Residue replacements in a minibinder against a DUF1942 domain-containing protein

The target was a DUF1942 domain-containing protein from Nocardia, and the binder was a minibinder of 86 residues.

Target sequence: MKKTIVAALTFTLMAFLANQADAQPAPPEPAPPAAPAAVDPTVRSGPLGTAIQVSNNGDMAVVIRPSDTAVAPREADDTVLVHEVTIQQMAGNPSLSPDLDMYLVTRDGEMIAPLEEVPGGLMAGPLEPGESRTGLVAFELQPNQAPKEIVYAPVEDDIQGTWTL

Starting binder sequence: SEEKKKDLKELTELLTDAVKTGDYDAFFDKMEEVAEKNKGKKGGSKKNLLIPVIAQGKKSPEFKESLKDPSTAEKLINKYRSFLAQ

Modelled complex:
């Protein structure tokens, strides 16, 4: 009996999602830059805006763009660089934890983890099939730190993507 | 090496204890020790991804709280396991 109820809920949800897809109106206005459906898996670095395919329990495409959103520094003399990060599931259930996977690298080679609790911050966790997720990732820099790049590096010696700043 | 295997075991035990007690000082102190004694070693990573994690762990109660989530803790374990495997 419990298994039958779970199956009915699953069918109802799938039917609801399919109906929403079918109900889409006429083609929208020119879309923003398409999700990286044609991501070149050999591209490992580029400027902001470059789509890079990375892997962590599955594959995802990552695009990092600058953001004008204001985020207050924790220290009065610091500056905060804010970026909009879009990730698109490509295969499996890739998982992202921004504070463990993403770093800003300074010109002196120091690595800086993102700020916690940024309003509109990129949500951590695995992506479901077809999911696209967008959110902010911010880095606080001391006055003597010069930004060079942002990296995706879920483990040591596994820098999978580099965005030059 | 046998020293790196011992460090891995000790880090994992200290993290396990820290999640239970809420006291992360011993864990991050050990992680800092490991990062320092393996700094600049030839054949390993030239970037040390443990340093920003240690800094965040010392400053951020929110980061420490997130380690109660098993999937987040597993990512941290994999990070220092990979570092020590170099």
């Amino acid at each position: 009996m419990k298994k039958t109820i779970v199956a009915a809920l699953t069918f109802t949800l799938m039917a609801f999602l399919a109906n929403q897809a079918d109900a889409q109106p006429a083609p929208p206005e020119p879309a923003p830059p398409a999700a990286p459906a044609a991501v070149d898996p050999t591209v490992r670095s580029g400027p902001l805006g470059t789509a890079i395919q990375v892997s962590n329990n599955g594959d995802m495409a990552v695009v990092i763009r600058p953001s004008d959103t204001a985020v207050a520094p924790r220290e009065a003399d610091d500056t905060v660089l804010v970026h909009e990060v879009t990730i698109q599931q490509m295969a499996g259930n890739p998982s992202l934890s921004p504070d463990l996977d993403m770093y800003l690298v300074t010109r002196d080679g120091e690595m800086i983890a993102p700020l916690e609790e940024v309003p509109g911050g990129l949500m951590a966790g695995p992506l479901e099939p077809g999911e696209s997720r967008t959110g902010l990732v911010a880095f606080e820099l001391q006055p003597n730190q010069a930004p060079k790049e942002i990296v995706y590096a879920p483990v040591e010696d596994d820098i999978q993507g580099t965005w030059t700043l | 090496s046998e020293e790196k295997k011992k460090d891995l075991k000790e880090l994992t035990e200290l993290l396990t204890d820290a999640v239970k007690t809420g006291d992360y000082d011993a864990f991050f102190d050990k992680m800092e020790e490991v990062a320092e004694k393996n700094k600049g070693k030839k054949g390993g990573s030239k970037k040390n991804l443990l340093i920003p994690v240690i800094a965040q762990g010392k400053k951020s109660p929110e980061f420490k709280e997130s380690l109660k989530d098993p999937s987040t803790a597993e990512k941290l374990i994999n990070k220092y396991r990979s570092f020590l495997a170099q």

Every structure and every binding outcome described here was computed by a predictive model; none was measured in the laboratory.

The first variant, K47P/F83V, was built on the starting design, which served as the first working design. Lys47 lay in a loop and Phe83 in helix 5, the last helix of the binder. The model could not settle on a placement for the starting design, so neither old residue had contacts that could be trusted. The variant was predicted to be probably indistinguishable from the working design, which was kept unchanged. In the new model, the binder's Pro47 made only light contact with the target's Met111 and Glu156, while its Val83 packed against Glu156. One reading is that these contacts were too few to matter.

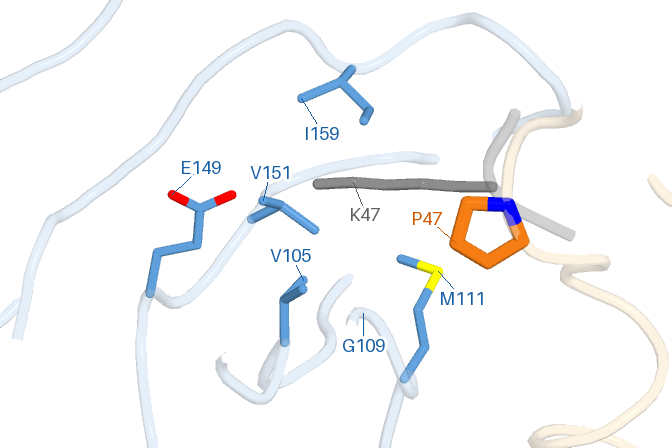
Close-up of K47P, with the old side chain in gray, the new one in orange and the target's residues, among them Val105, Met111 and Glu149, in blue. In every panel, a dashed line is a polar contact in that particular model; a bond that most other predictions lack is treated as absent in the text.

The next variant was L49I/K79E, again on the starting design. Leu49 sat in helix 3 and Lys79 in helix 5, and neither had a reliable set of contacts. Engineered into the working design, the pair was predicted to loosen binding to the target, so neither replacement was kept. The new model was no more settled than the old one. K79E exchanged a positive charge for a negative one, but without a dependable pose the contacts could not explain the loss or divide it between the two positions.

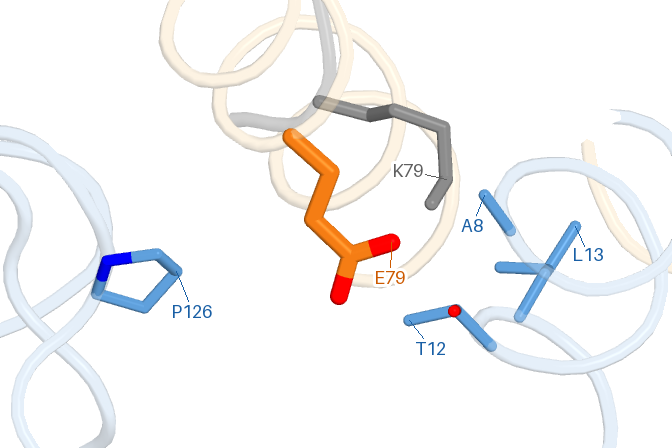
Close-up of K79E, the old binder laid onto the new pose, with the target's Ala8, Thr12, Leu13 and Pro126.

F63N/K79R also started from the original sequence. Phe63 belonged to helix 4, and Lys79 was the helix 5 position just described; the contacts of both were still undefined. F63N/K79R was predicted to weaken binding, and the working design stood. The binder again had no reliable placement. The arginine kept the positive charge of Lys79, whereas the asparagine replaced a large aromatic side chain with a smaller polar one. Losing that aromatic surface may have hurt, though the variant could not separate the two effects.

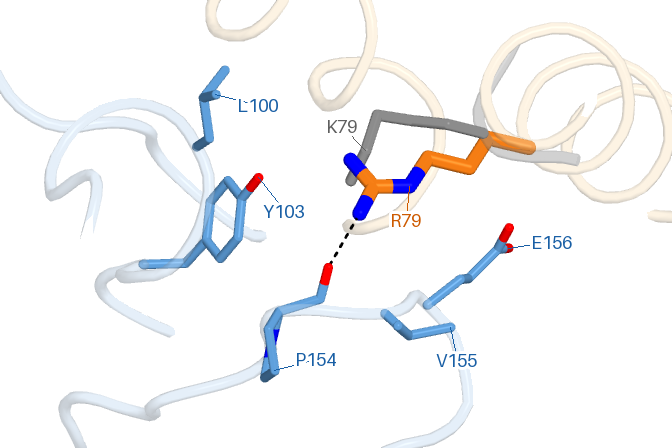
Close-up of K79R, the old binder laid onto the new pose, with the target's Leu100, Tyr103, Pro154, Val155 and Glu156.

L49I/P52V placed two replacements close together in helix 3. Neither Leu49 nor Pro52 had dependable contacts in the working design, still the original sequence. With L49I/P52V, predicted binding weakened, and neither replacement was carried forward. No trustworthy pose emerged, so there were no contacts from which to draw a reason. Both replacements exchanged one nonpolar side chain for another, and polarity alone would not have foretold the result.

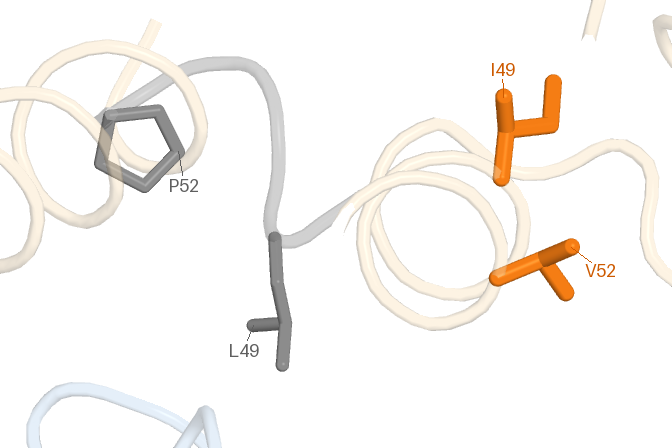
Close-up of L49I/P52V, the old binder laid onto the new pose, with no target residue close enough to be drawn.

E62S/Q86H changed Glu62, in helix 4, and Gln86, the final residue of the chain. Both still lacked defined contacts. According to the prediction, the pair made the binder better at holding the target, and E62S/Q86H became part of the working design. The binder's Ser62 now formed a hydrogen bond with the target's Glu116, while His86 only grazed Asp157. Removing a negative charge from a position facing an acidic residue probably helped, but the replacements came together and neither can take sole credit.

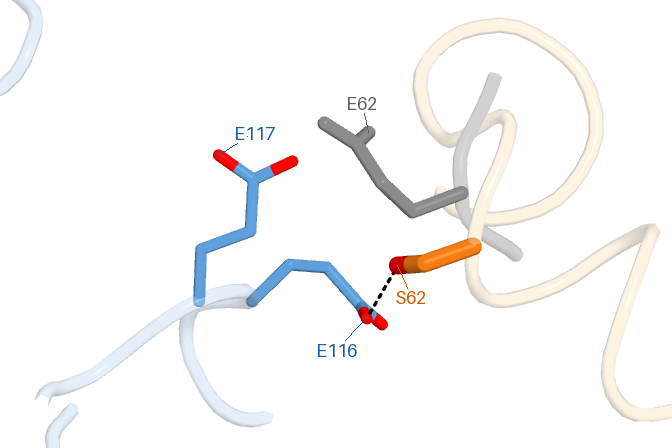
Close-up of E62S, with the target's Glu116 and Glu117.

L49I was then made alone on the new working design. Here the binder's Leu49 packed against the target's Tyr103, Met111, Ala153, Val155 and Glu156. It would seem from the prediction that L49I left affinity for the target higher, and the isoleucine was carried forward. Ile49 itself packed against fewer residues, namely Tyr103, Val155 and Glu156, although the binder's Pro52 gained packing on Ala113. The contacts do not clearly explain the gain. This variant did isolate the replacement, which had appeared in two weaker pairs on the original sequence; its value may therefore depend on its surroundings.

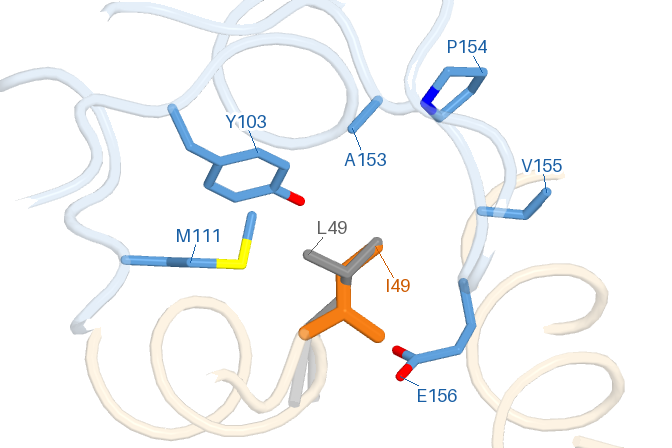
Close-up of L49I, with the target's Tyr103, Met111, Ala153, Pro154, Val155 and Glu156.

S71Q/T72I altered neighboring positions in helix 5. Ser71 had no lasting contact with the target, and Thr72 only brushed its Leu100. The variant was predicted to be much tighter than the working design, and both replacements were kept. The binder's Gln71 formed a hydrogen bond with the target's Asn57, packed on Asn57 and Ser95, and reached the backbone of Asn93 and Ser95 with further hydrogen bonds. Ile72 packed on Ser95 and Ser97. The whole pose also shifted: the binder's Asn48 gained a hydrogen bond to Glu156 and its Gln56 one to Arg74, while Ile49 exchanged Val155 and Glu156 for Ala113. The larger side chains at 71 and 72 probably filled space that the smaller ones had left open, though their shares of the gain are unknown.

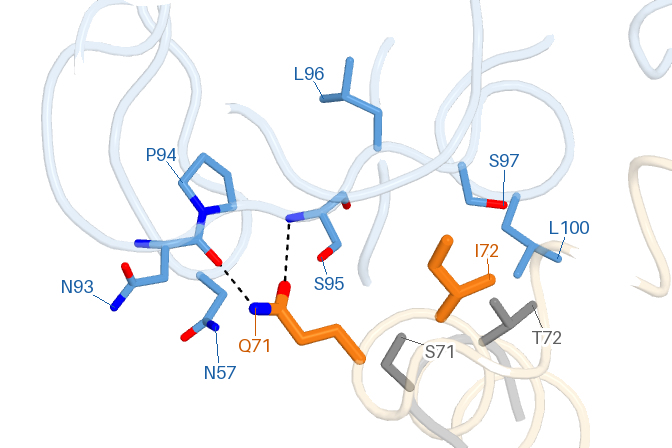
Close-up of S71Q/T72I, with the target's Asn57, Asn93, Pro94, Ser95, Leu96, Ser97 and Leu100.

Q71E/I72V revisited the same two positions. Gln71 held its hydrogen bonds to Asn57 and to the backbone of Asn93 and Ser95, and Ile72 packed on Ser95 and Ser97. Engineered into the working design, the pair was predicted to loosen binding severely, so Gln71 and Ile72 stayed. The binder's Glu71 merely skimmed the target's Ser95 and Pro126, and Val72 lightly touched Leu100. The pose moved again, and Asn48 lost its bond to Glu156. New packing by the binder's Lys47 on Val105 and Ile159 evidently did not compensate. A negative charge in place of a neutral amide, beside a smaller nonpolar side chain, may have suited this surface poorly.

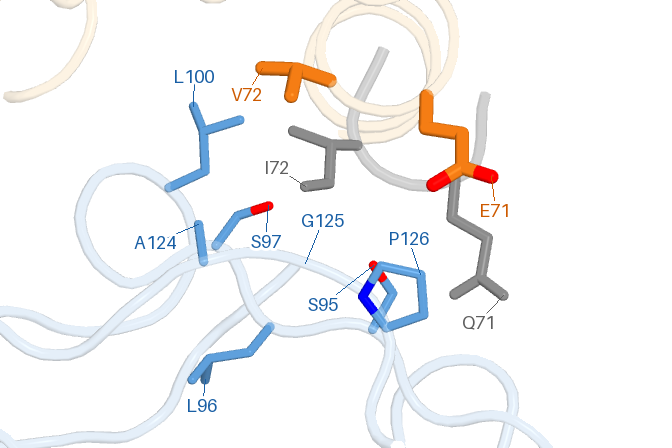
Close-up of Q71E/I72V, with the target's Ser95, Leu96, Ser97, Leu100, Ala124, Gly125 and Pro126.

V53T/Q56D targeted helix 3. Val53 lightly touched the target's Asp99, Leu100 and Ala113, while Gln56 made hydrogen bonds to Arg74 and to the backbone of Ala113. V53T/Q56D was predicted to weaken binding greatly, and the working design was retained. Asp56 had no lasting contact, and Thr53 only grazed Glu116. The binder's Lys59 gained a salt bridge with Glu116, but Asn48 lost its bond to Glu156. An aspartate might have been expected to attract Arg74; perhaps its shorter side chain could not replace the reach of glutamine.

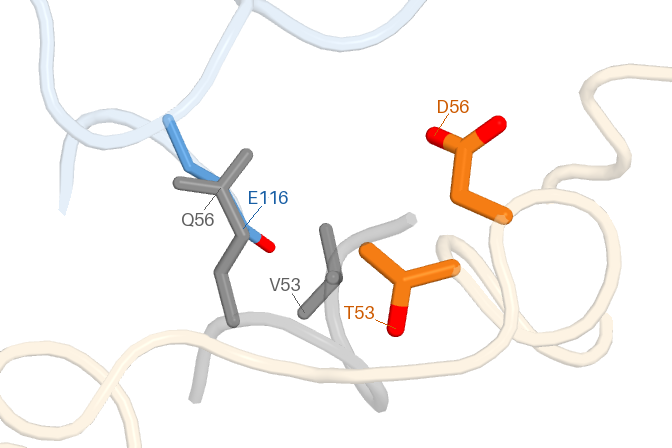
Close-up of V53T/Q56D, the old binder laid onto the new pose, with the target's Glu116.

V53K tested position 53 alone. The binder's Val53 still had its light contacts with the target's Asp99, Leu100 and Ala113. With V53K, predicted binding weakened sharply, and valine remained in place. The model no longer gave a dependable position for the binder. A long, charged side chain was probably a poor substitute for a compact nonpolar one beside Leu100 and Ala113, even with the acidic Asp99 nearby.

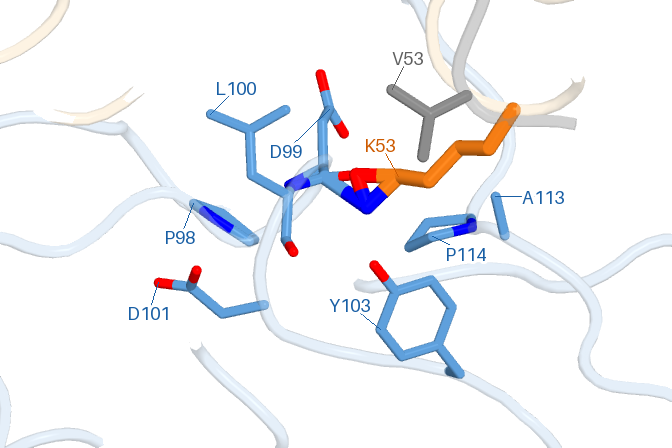
Close-up of V53K, with the target's Pro98, Asp99, Leu100, Asp101, Tyr103, Ala113 and Pro114.

I49L/A85K restored the original leucine in helix 3 and placed a lysine near the end of helix 5. Ile49 packed on the target's Tyr103, Met111 and Ala113, while Ala85 had no lasting contact. According to the prediction, the pair made the binder worse at holding the target, and neither replacement was adopted. Leu49 packed on more residues (Tyr103, Met111, Ala153, Val155 and Glu156), and Lys85 on none. Elsewhere, however, the binder lost hydrogen bonds from Asn48 to Glu156, from Gln71 to Asn57 and from Lys79 to the backbone of Ala153. Those lost polar contacts may have outweighed the added packing.

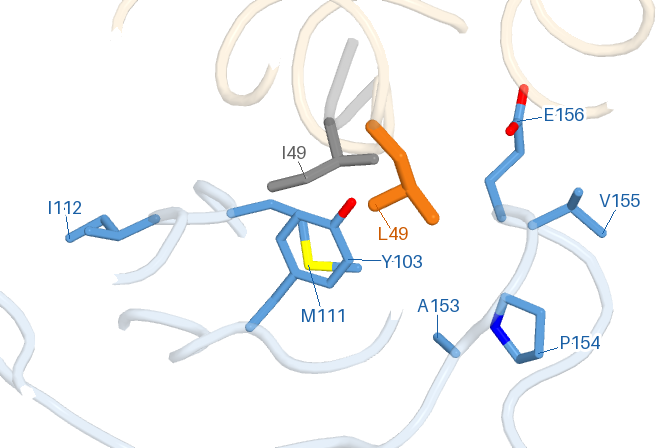
Close-up of I49L, with the target's Tyr103, Met111, Ile112, Ala153, Pro154, Val155 and Glu156.

S45P/A85K combined the same lysine with a change in the loop leading to helix 3. There the backbone of the binder's Ser45 was hydrogen-bonded to the backbone of the target's Met111; Ala85 was without lasting contact. It would seem from the prediction that S45P/A85K left affinity for the target far lower, and the working design was unchanged. The new model had no reliable pose. Proline restricts the backbone and has one fewer backbone group able to form hydrogen bonds, so it may have disturbed the link to Met111. The lysine could have contributed too.

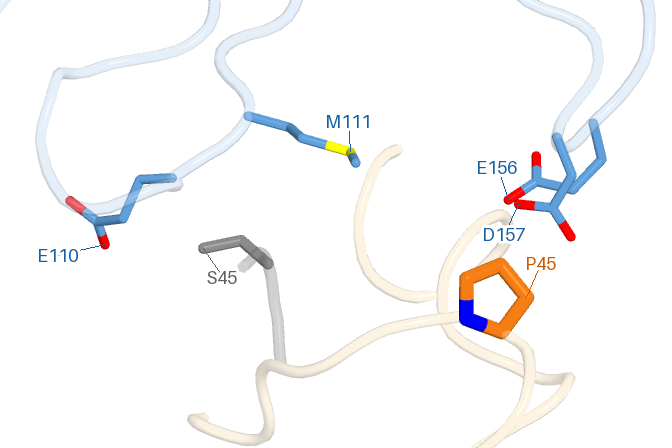
Close-up of S45P, the variant laid onto the earlier design's pose, with the target's Glu110, Met111, Glu156 and Asp157.

N78S/S82A made two small changes in helix 5. Asn78 had no lasting contact with the target, and Ser82 packed on Glu156. The variant was predicted to be probably indistinguishable from the working design, which was left as it was. The binder's Ser78 was likewise without contact, and its Ala82 still packed on Glu156. The unchanged contacts at both positions fit the unchanged prediction.

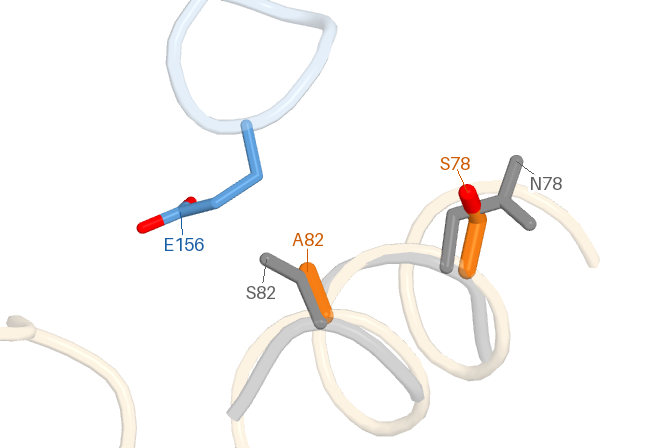
Close-up of N78S/S82A, with the target's Glu156.

N78S followed by itself, again replacing an asparagine that had no lasting contact with the target. Engineered into the working design, it was predicted to preserve binding, and the asparagine was kept. Ser78 had no lasting contact either. This position probably lay outside the part of the helix that does the binding, so a modest change in size had little to act on.

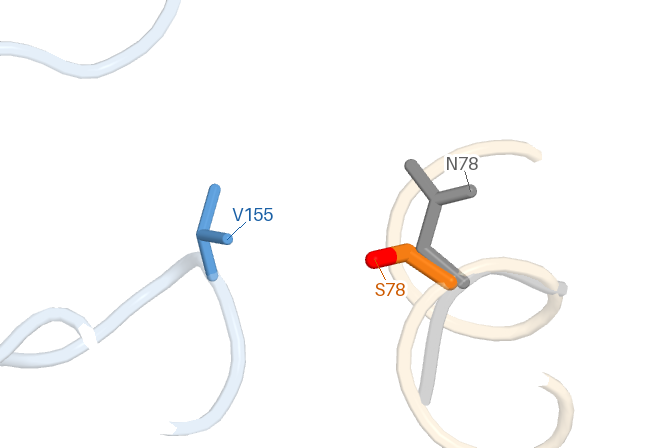
Close-up of N78S, with the target's Val155.

V53T/S82A joined two replacements already seen in other pairs. Val53 lightly touched Asp99, Leu100 and Ala113 of the target, and Ser82 packed on Glu156. V53T/S82A was predicted to weaken binding, and both old residues stayed. Thr53 gained a hydrogen bond to Tyr103, and Ala82 packed on Val155, but the binder's Asn48 and Gln71 lost their bonds to Glu156 and Asn57. S82A had been harmless beside N78S, which makes the more polar threonine the likelier cause, though not a proven one.

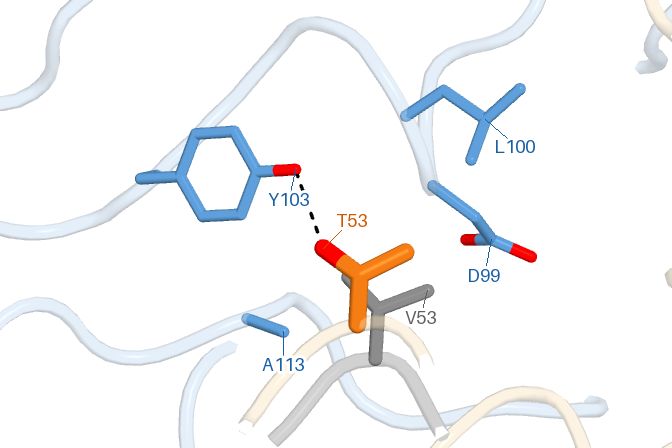
Close-up of V53T, with the target's Asp99, Leu100, Tyr103 and Ala113.

I49L/Q56D changed two helix 3 residues with established contacts. Ile49 packed on Tyr103, Met111 and Ala113 of the target, and Gln56 bonded to Arg74 and to the backbone of Ala113. With I49L/Q56D, predicted binding weakened sharply, and neither replacement was taken up. The model lost its dependable pose, leaving no new contacts to compare. The loss of glutamine's longer, uncharged side chain may have contributed, but this pair could not isolate it.

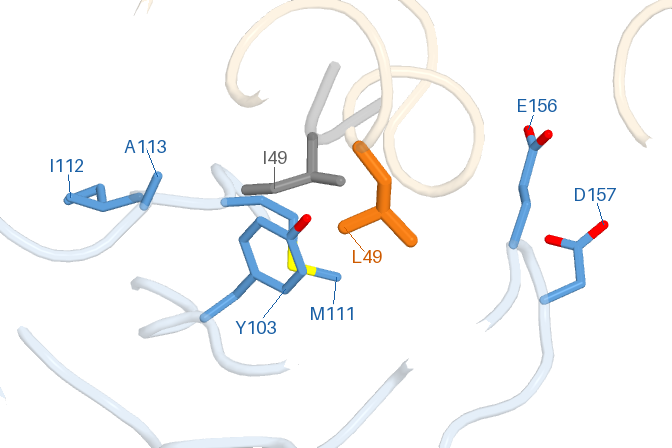
Close-up of I49L, with the target's Tyr103, Met111, Ile112, Ala113, Glu156 and Asp157.

Q56D/S82Y paired the same aspartate with a large aromatic residue in helix 5. Gln56 still made its bonds to Arg74 and the backbone of Ala113, and Ser82 packed on Glu156. According to the prediction, the pair made the binder much worse at holding the target, and the working design again stood. Tyr82 packed on Glu156 and Asp157 and formed a hydrogen bond with Asp157. Asp56, however, only skimmed Arg74 and Glu116, and Asn48 lost its bond to Glu156. The shorter, negatively charged side chain at 56 probably cost more than the tyrosine supplied.

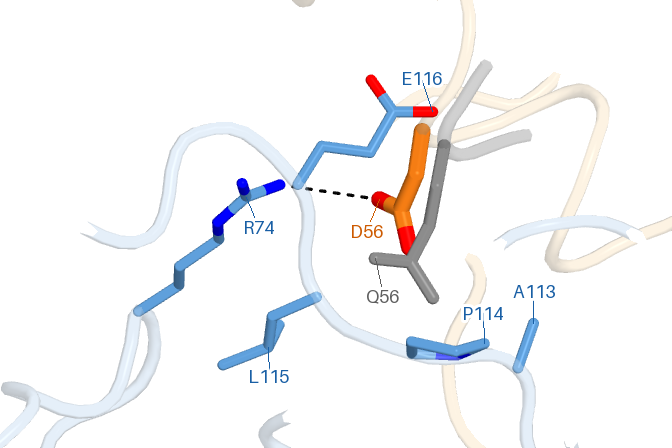
Close-up of Q56D, with the target's Arg74, Ala113, Pro114, Leu115 and Glu116.

The best design overall was therefore the starting sequence with L49I, E62S, S71Q, T72I and Q86H. It was predicted to bind far better than the original, with a confidently modeled interface.

Final binder sequence: SEEKKKDLKELTELLTDAVKTGDYDAFFDKMEEVAEKNKGKKGGSKKNILIPVIAQGKKSPSFKESLKDPQIAEKLINKYRSFLAH

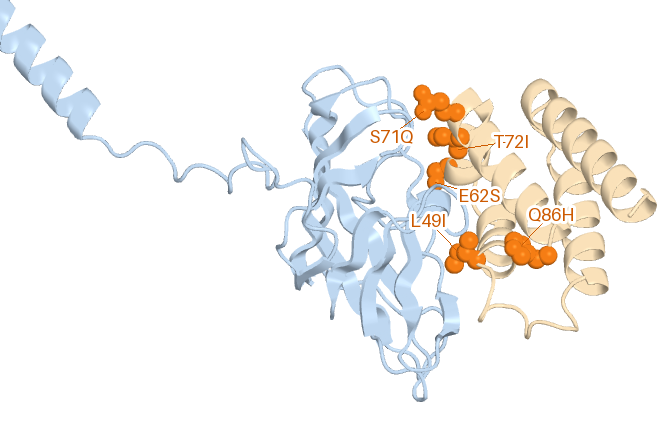
The whole final complex, with the target in pale blue, the binder in pale orange and the side chains that differ from the start shown as orange spheres.

The predictions favor a binder that joins nonpolar packing to well-placed polar contacts. In helix 3, position 49 favored isoleucine against the target's Tyr103, Met111 and Ala113, and position 53 favored a compact nonpolar residue: lysine alone was harmful, and threonine fared poorly in both its pairs. Position 56 called for a neutral side chain long enough to reach Arg74 and the backbone of Ala113. Aspartate there accompanied a large loss every time, though never alone.

In helix 5, Gln71 and Ile72 together suited the surface around Asn57, Ser95 and Ser97, while the glutamate and valine pair did not. Lys75 and Lys79 answered the target's acidic Asp101 and Glu156 with salt bridges, and Lys79 also bonded to the backbone of Leu100, Ala153 and Pro154. Replacements at 79 were tried only in pairs and before a stable pose existed, so the case for lysine rests mainly on these contacts. In helix 4, a small polar residue at 62 suited the neighborhood of Glu116 and Glu117, and Phe63 packed on Asp99 and Leu100.

The loop before helix 3 should keep Ser45's backbone link to Met111 and Asn48's hydrogen bond to Glu156; proline at 45 is best avoided, with the caution that it was tested only beside A85K. Position 78 appeared tolerant, and alanine at 82 was harmless in one of its two pairs. Above all, the predictions advise against adding negative charge near the acidic stretch at Glu116 and Glu117, and against trading the key contacts of Gln56 and Gln71 for new ones elsewhere.